Engineer: The target is an SCP domain-containing protein from Flavobacteriales.

Target sequence: MKQFYFKITLACVVLFLSCNKDNNDVALSIEEEIHQLINNHRESMGLQPLKNNATAYKLAKDHNTYMINAQIISHDNFNKRITHLQNNENAIFIGENVAANFNTAEEVVAAWLDSPGHRKNIEEDFTHTGIAASKDNAGHYYFTQIFFRK

Starting minibinder: QPGHIGDEDMEFMEKLLAKIQALEARGVDNLSDKERLKLEMQTRWYEKIVDYRFDPDDYDEDDKGNAIY

Predicted structure:
């Protein structure tokens, strides 16, 4: 009995040690984690998951650069992002959530879901999303999530 | 902390509101299904632009400086 428990314990320890090095190569980015958490929430509500969209991602990343340069969070130029998605993706409805300073996907998604206006965007009848997370020079995150329906 | 809407954004909002008001002035019961969808989408866009500029309930900042908008 003592040797049987020892063998089981040793095998579990070896498996955990071996997995640690490989897991670092497949870790999700914070943007991918946000997308997964948003879609987990949507599916729990009986909503369709949002598809990733490269145009919305690029617009979100560019808006993060704007917010970082201005050192504010804002929806400045939202009309231009609307027009761009209308012209390039045939979007018929667009929404946007922004955030700053959160350090994890779990923190920012929880904060958006606790806010009625931001939760409304997450739960709307959108089809696509683009999510960008960008650090300023001080290491502070800025987040933009763009949603659209086509 | 929210940014201010610029002159181009104000012109966009004014054009959007004019389109909404033109459809409403015809009477919703007189609109086609396509025109009703257009009115719904344009109204939702106008409301979101107004909310992003003027709704203090959407801006929130905690004691650590974490903010959403």
């Amino acid at each position: 009995m003592k040797q049987f428990y020892f063998k089981i314990t040793l095998a579990c320890v070896v498996l955990f040690l071996s997995c640690n090095k490989d897991n670092n190569d497949v870790a999700l980015s914070i943007e991918e984690e946000i997308h997964q958490l948003i879609n987990n929430h949507r599916e729990s509500m009986g909503l369709q998951p949002l598809k990733n969209n490269a145009t919305a991602y690029k617009l979100a990343k560019d808006h993060n650069t704007y917010m970082i340069n201005a050192q504010i969070i804002s929806h400045d130029n939202f009309n231009k992002r609307i027009t761009h998605l209308q012209n390039n993706e045939n979007a018929i409805f667009i929404g946007e959530n922004v955030a700053a300073n959160f350090n994890t996907a779990e923190e920012v998604v929880a904060a958006w879901l606790d806010s009625p206006g931001h939760r409304k965007n997450i739960e709307e009848d959108f089809t696509h999303t683009g999510i960008a997370a960008s650090k300023d020079n001080a290491g502070h995150y800025y987040f933009t999530q763009i949603f659209f329906r086509k | 902390q929210p940014g201010h809407i610029g002159d181009e954004d104000m012109e966009f909002m004014e054009k959007l509101l004019a389109k909404i008001q033109a459809l409403e002035a015809r009477g919703v019961d007189n609109l086609s299904d396509k025109e009703r969808l257009k009115l719904e989408m344009q109204t939702r866009w106008y409301e979101k632009i107004v909310d992003y500029r003027f709704d203090p309930d959407d801006y929130d900042e905690d004691d650590k400086g974490n903010a959403i908008y």

Analyst: All structures and binding outcomes here are computed predictions, not measurements.

Engineer: The first step is K48->E + Y52->K + N66->G + A67->M. Binder K48 touches target F93, G95 and N121, while Y52 meets target H75, F78 and E96. Binder N66 lies against target N101 and F102, and A67 pairs backbones with target A100. Should this set go into affinity maturation?

Analyst: No; it seems to undermine predicted binding, so the start remains the running best. The variant has no reliable docked position, and no single mutation can be blamed.

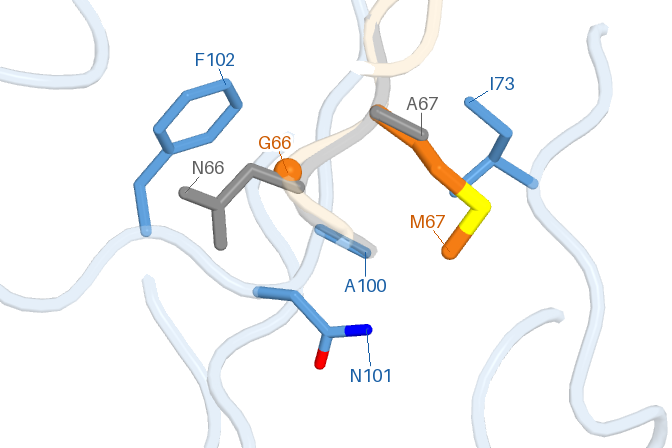
Binder A67->M and N66->G near target I73, A100, N101 and F102, with old side chains gray, new ones orange and target residues blue. These views use one predicted model apiece and draw its polar contacts as dashes; some don't hold up in repeat predictions, and the text doesn't count them.

Engineer: K48->I changes only that lysine in the binder's second helix, which hydrogen-bonds to target N121. Does the variant bind less or more avidly than the running best?

Analyst: Far more avidly in the prediction, and it becomes the running best. I48 rests against target F78, and binder H4 gains hydrogen bonds to target I73, H75 and D76. A nonpolar contact with F78 may help seat the whole binder.

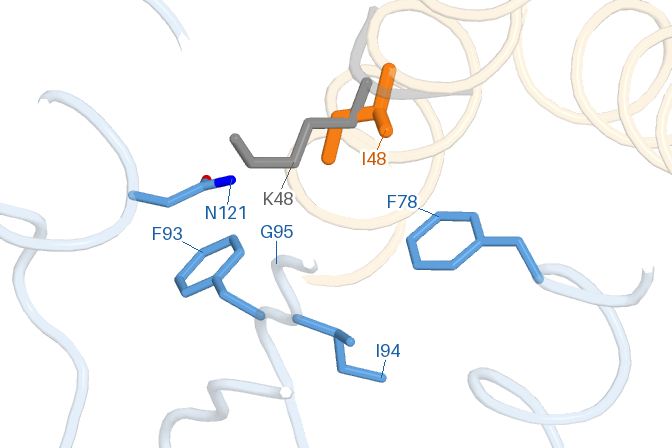
Binder K48->I with target F78, F93, G95 and N121.

Engineer: In the same helix, Y52 leans on target H75 and F78 and hydrogen-bonds to the backbone of target E96. How does Y52->T alter the interaction?

Analyst: The predicted interaction is greatly diminished, so tyrosine stays. No dependable binding arrangement emerges. Threonine is probably too short to replace either the ring's packing or the hydroxyl's bond.

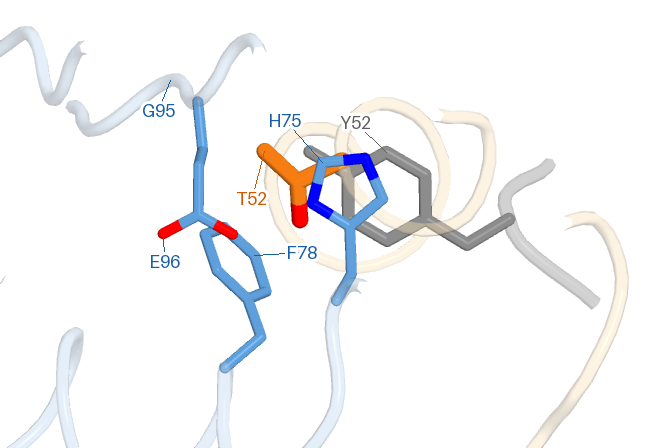
Binder Y52->T, overlaid on the earlier design's pose, with target H75, F78 and E96.

Engineer: A67, in the binder's second strand, makes just its backbone bond with target A100. Does A67->Y lose affinity?

Analyst: Yes, predicted affinity is lost, and alanine is kept. Tyrosine preserves the bond and adds contacts with target I73, A100 and N101, so the contacts don't explain the drop.

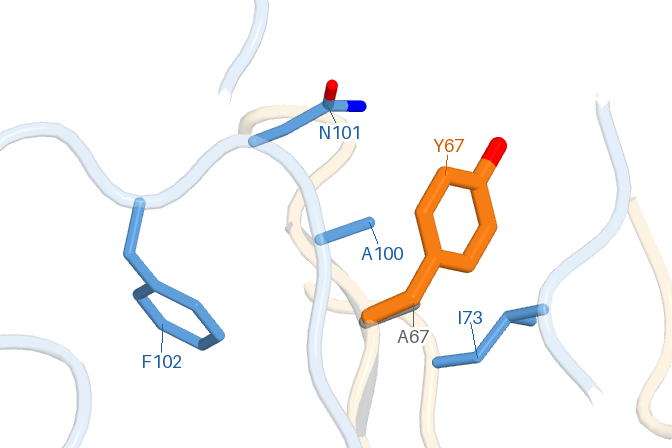
Binder A67->Y beside target I73, A100 and N101.

Engineer: Next is P2->I + H4->Y + F12->M + M41->T. In the binder's opening loop, P2 grazes target I73, and H4 engages target I72, I73, H75 and D76. On the helices, F12 meets target N79 and I82, and M41 meets target I92 and F93. If built, would this beat the running best?

Analyst: Probably not; it is predicted to fall far short and is set aside. Its placement on the target is uncertain, and the effects of the loop and helix mutations can't be separated.

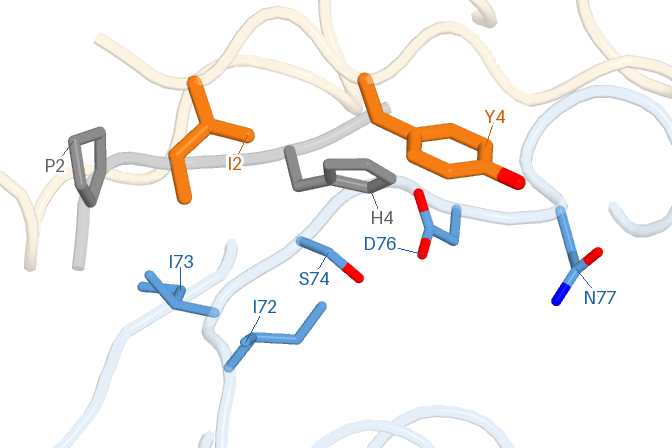
Binder H4->Y and P2->I, overlaid on the earlier design's pose, near target I72, I73 and D76.

Engineer: Y69 ends the binder's second strand, touching target I73, S74, H75 and V98, with backbone bonds to target H75, V98 and H118. Should Y69->T go into affinity maturation?

Analyst: No; it seems to undermine predicted binding severely, so Y69 remains. Threonine keeps the same partners, but binder H4 loses its bond to target I73, and M41 leaves target F93. A small, beta-branched side chain may fill this site poorly.

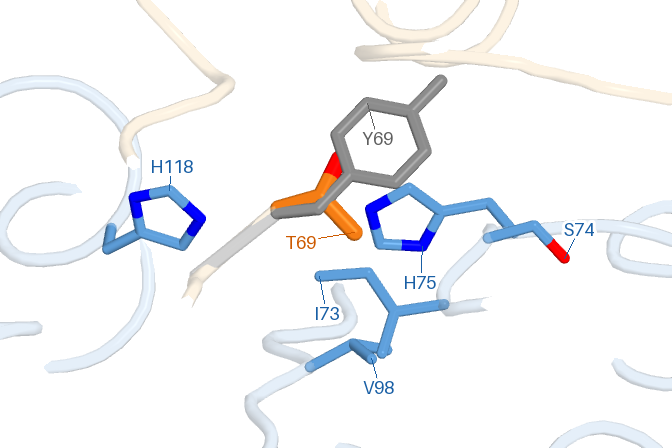
Binder Y69->T among target I73, S74, H75, V98 and H118.

Engineer: Binder loop residue D58 only brushes target H118. Does D58->W bind less or more avidly than the running best?

Analyst: More avidly, as modelled, and it is carried forward. Tryptophan lies against target G117 and H118, probably covering surface that aspartate leaves open. Binder R44 also regains a salt bridge with target D125.

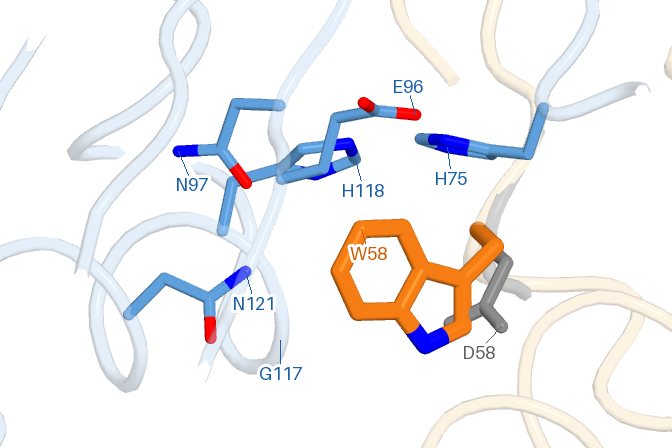
Binder D58->W near target H75, G117 and H118.

Engineer: W45, in the binder's second helix, contacts target I82, Q86 and I94 and hydrogen-bonds to the backbone of target I92. State how W45->Q alters the interaction.

Analyst: The computed interaction is diminished, so the running best stands. Glutamine touches target I82 and F93 and bonds to the backbone of target I94, while binder H4 loses bonds to target H75 and D76. The large ring's packing may be missed in this setting.

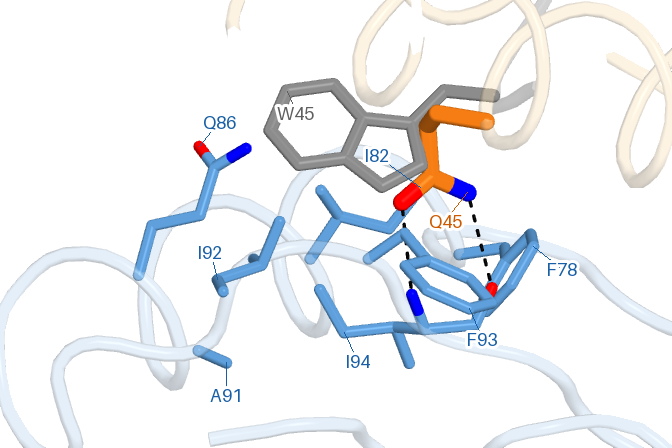
Binder W45->Q with target I82, Q86, I92, F93 and I94.

Engineer: Now take G3->I + R44->A + A67->L + Y69->F. Binder G3 skims target I73, and R44 touches target F93 and forms salt bridges with target E124 and D125. Binder A67 and Y69 pair backbones with target A100 and V98. Does this variant lose affinity?

Analyst: Yes, predicted affinity falls, and none of these is kept. I3 still only skims target I73, L67 adds packing on target I73 and A100, and F69 keeps tyrosine's contacts. A44 loses both salt bridges, a plausible cost that this step doesn't isolate.

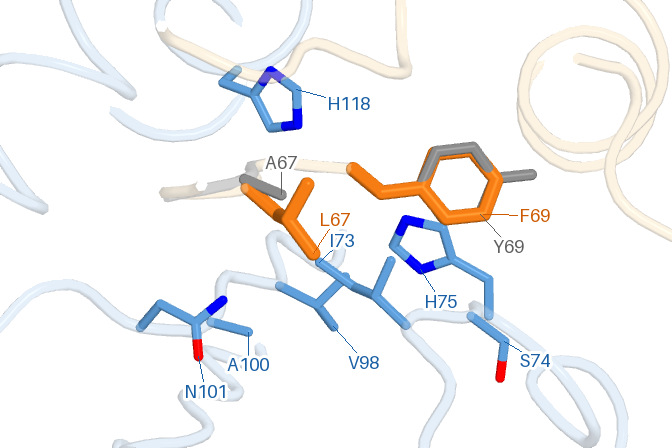
Binder Y69->F and A67->L near target I73, H75, V98 and A100.

Engineer: I48->K returns lysine to the helix position where isoleucine touches target F78. Assuming it were built, would it beat the running best?

Analyst: Probably not; it is expected to fall far short, so I48 is retained at this step. Lysine reaches target F93, G95 and N121 and forms a salt bridge with target E124. Here that apparently can't offset losing the contact with target F78 and binder H4's bonds to target H75 and D76.

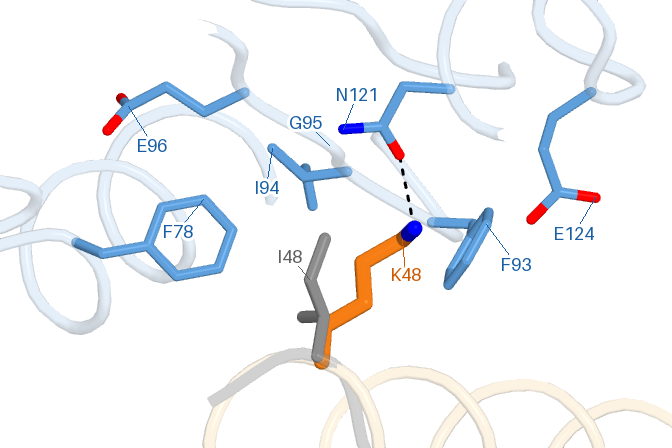
Binder I48->K with target F78, F93, N121 and E124.

Engineer: W45->M replaces the binder ring lying against target I82, Q86 and I94. Should it go into affinity maturation?

Analyst: No; predicted binding suffers badly, and the running best is unchanged. Methionine touches target I82 and F93 but makes no hydrogen bond. Both tryptophan and glutamine donate one to the target strand's backbone, which may be why methionine fares worst.

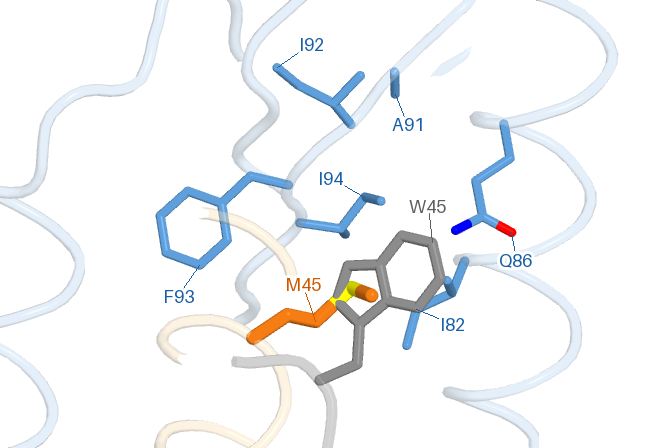
Binder W45->M near target I82, Q86, I92 and F93.

Engineer: Consider W45->Q + I48->K + I49->M + R53->F, all in the binder's second helix. W45 sits against target I82, Q86 and I94, binder I48 and I49 both touch target F78, and R53 has no stable partner. Is binding less or more avid?

Analyst: More avid, by prediction, and this becomes the running best. Q45 bonds to the backbone of target I94, and K48 engages target N121 and E124. M49 covers target F78 and I82, while F53 meets target H75 and F78.

W45->Q and I48->K each lose alone, so context matters. Perhaps M49 and F53 supply the nonpolar packing around target F78, freeing positions 45 and 48 for polar bonds, but the credit belongs to the set.

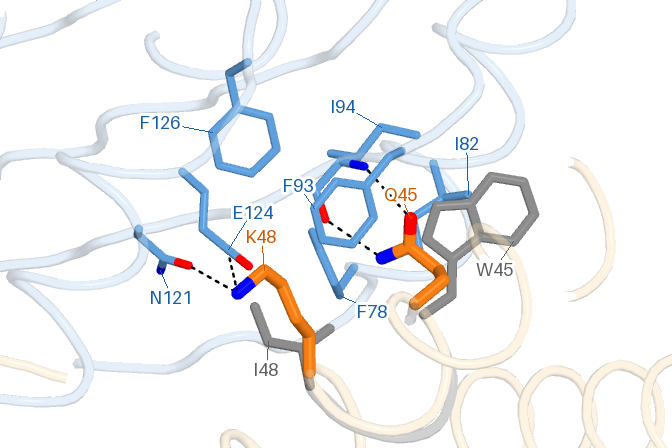
Binder W45->Q and I48->K with target F78, I82, I94, N121 and E124.

Engineer: Back on the binder's strand, A67 still pairs with the backbone of target A100. How does A67->P alter the interaction?

Analyst: It leaves the predicted interaction essentially unaltered, so alanine stays. Proline keeps the bond and touches target I73 and A100. Elsewhere, binder D60 gains a bond to target S115 while G65 loses one to target N101, so gains and losses may cancel.

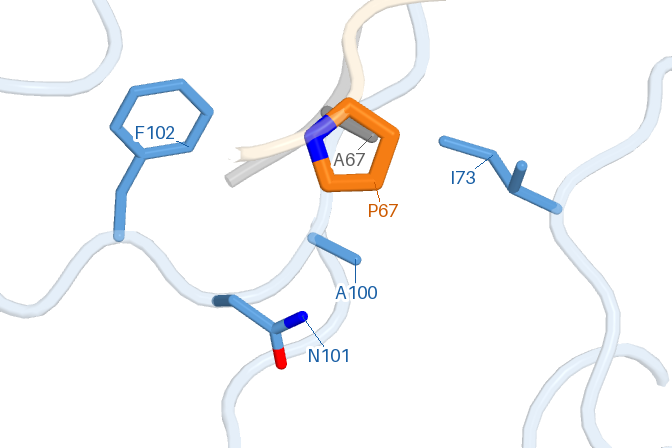
Binder A67->P beside target I73, A100 and N101.

Engineer: At the binder's tip, Q1 rests on target I72 and pairs backbones with target I73. Does Q1->M lose affinity?

Analyst: No, predicted affinity is about preserved, though without a gain Q1 is kept. Methionine only grazes target I73, suggesting that those terminal contacts contribute little.

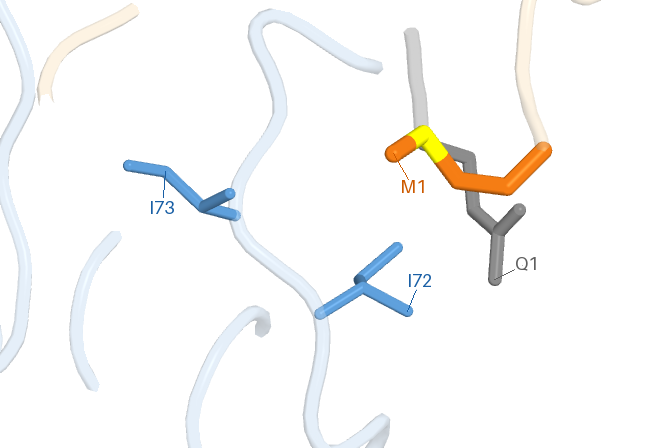
Binder Q1->M near target I72 and I73.

Engineer: Binder W58 now hydrogen-bonds to target H75 and H118, besides covering target G117 and H118. If W58->F were built, would it beat the running best?

Analyst: Probably not; they are predicted to be even, and tryptophan stays. Phenylalanine keeps the packing without the hydrogen bonds, so the aromatic surface is likely what matters.

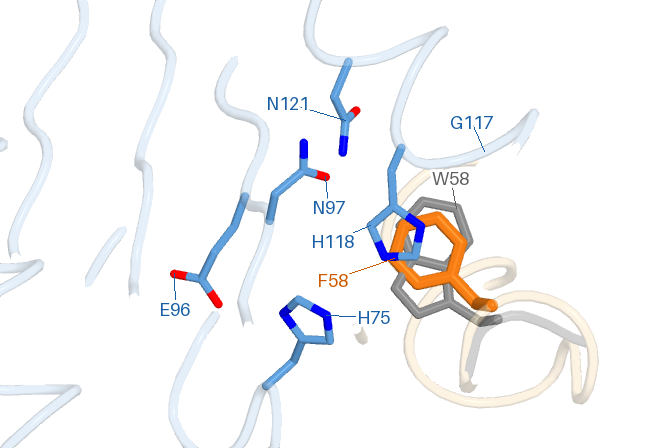
Binder W58->F with target H75, G117 and H118.

Engineer: Y69->L removes the binder ring that touches target I73, S74, H75 and V98. Should it go into affinity maturation?

Analyst: Optional; predicted binding seems unaffected, and the running best keeps tyrosine. Leucine holds the same contacts and backbone bonds. Given threonine's result in an earlier design, the site may need nonpolar bulk more than a ring.

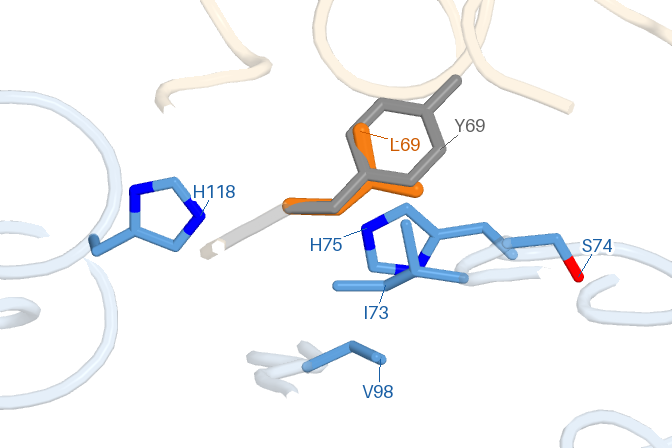
Binder Y69->L among target I73, S74, H75 and V98.

Engineer: Take D9->H + F12->H + G65->S + I68->S. In the binder's first helix, D9 bonds to the backbone of target N77, F78 and N79, and F12 touches target N79 and I82. On the strand, G65 bonds to target N101, and I68 nestles among target F102, A111, W112 and H118. Does this bind less or more avidly?

Analyst: Far less avidly in the prediction, so it is dropped. H12 keeps its partners, but H9 and S68 make only glancing contact, and S65 has no lasting one. Losing aspartate's bonds and vacating a largely nonpolar pocket could both hurt, though neither is isolated.

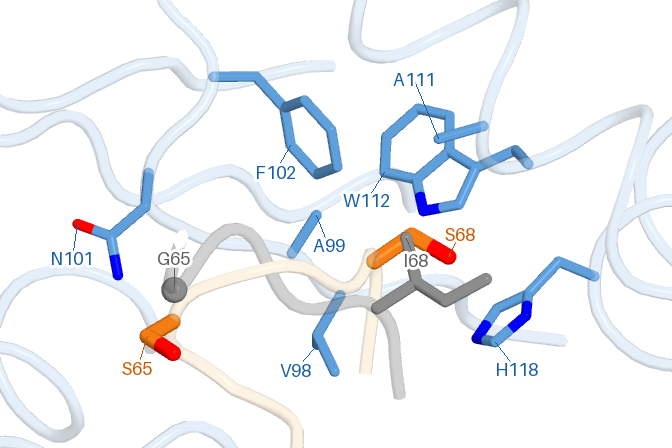
Binder I68->S and G65->S near target N101, F102, A111, W112 and H118.

Engineer: Which design is best overall?

Analyst: The one from step twelve, carrying W45->Q + I49->M + R53->F + D58->W relative to the start, with lysine back at 48. It is predicted to bind far better than the start, with a confidently modelled interface.

Its sequence: QPGHIGDEDMEFMEKLLAKIQALEARGVDNLSDKERLKLEMQTRQYEKMVDYFFDPDWYDEDDKGNAIY

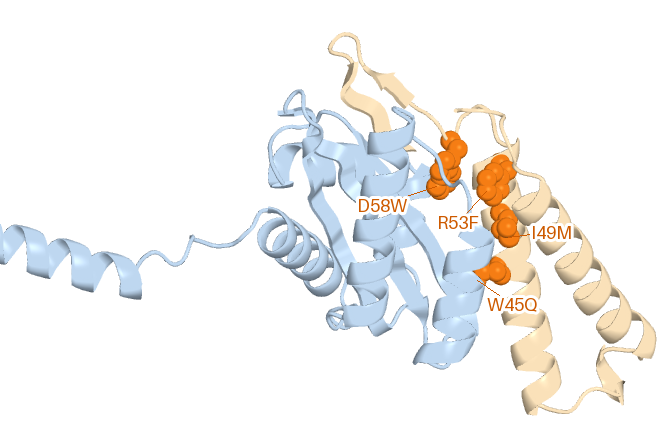
The whole final complex, with the target pale blue, the binder pale orange and side chains that differ from the start as orange spheres.

Engineer: What does this target want from a binder?

Analyst: The predictions favor nonpolar cover for target F78 and its neighbors, supplied by binder M49, Y52 and F53, or earlier with help from I48. They favor a hydrogen-bond donor at binder position 45, facing the target's strand, and an aromatic ring at 58, against target G117 and H118. The binder's own strand pairs with target V98 and A100, with alanine or proline at 67 and tyrosine or leucine at 69.

On evidence from combined mutations only, they also favor keeping binder D9 for hydrogen bonds, R44 for target E124 and D125, and I68 for its pocket. They disfavor threonine at binder 52 or 69, methionine at 45 and tyrosine at 67. Putting glutamine at 45 or restoring lysine at 48 pays off only in the combination with M49 and F53, so these helix positions are best judged together.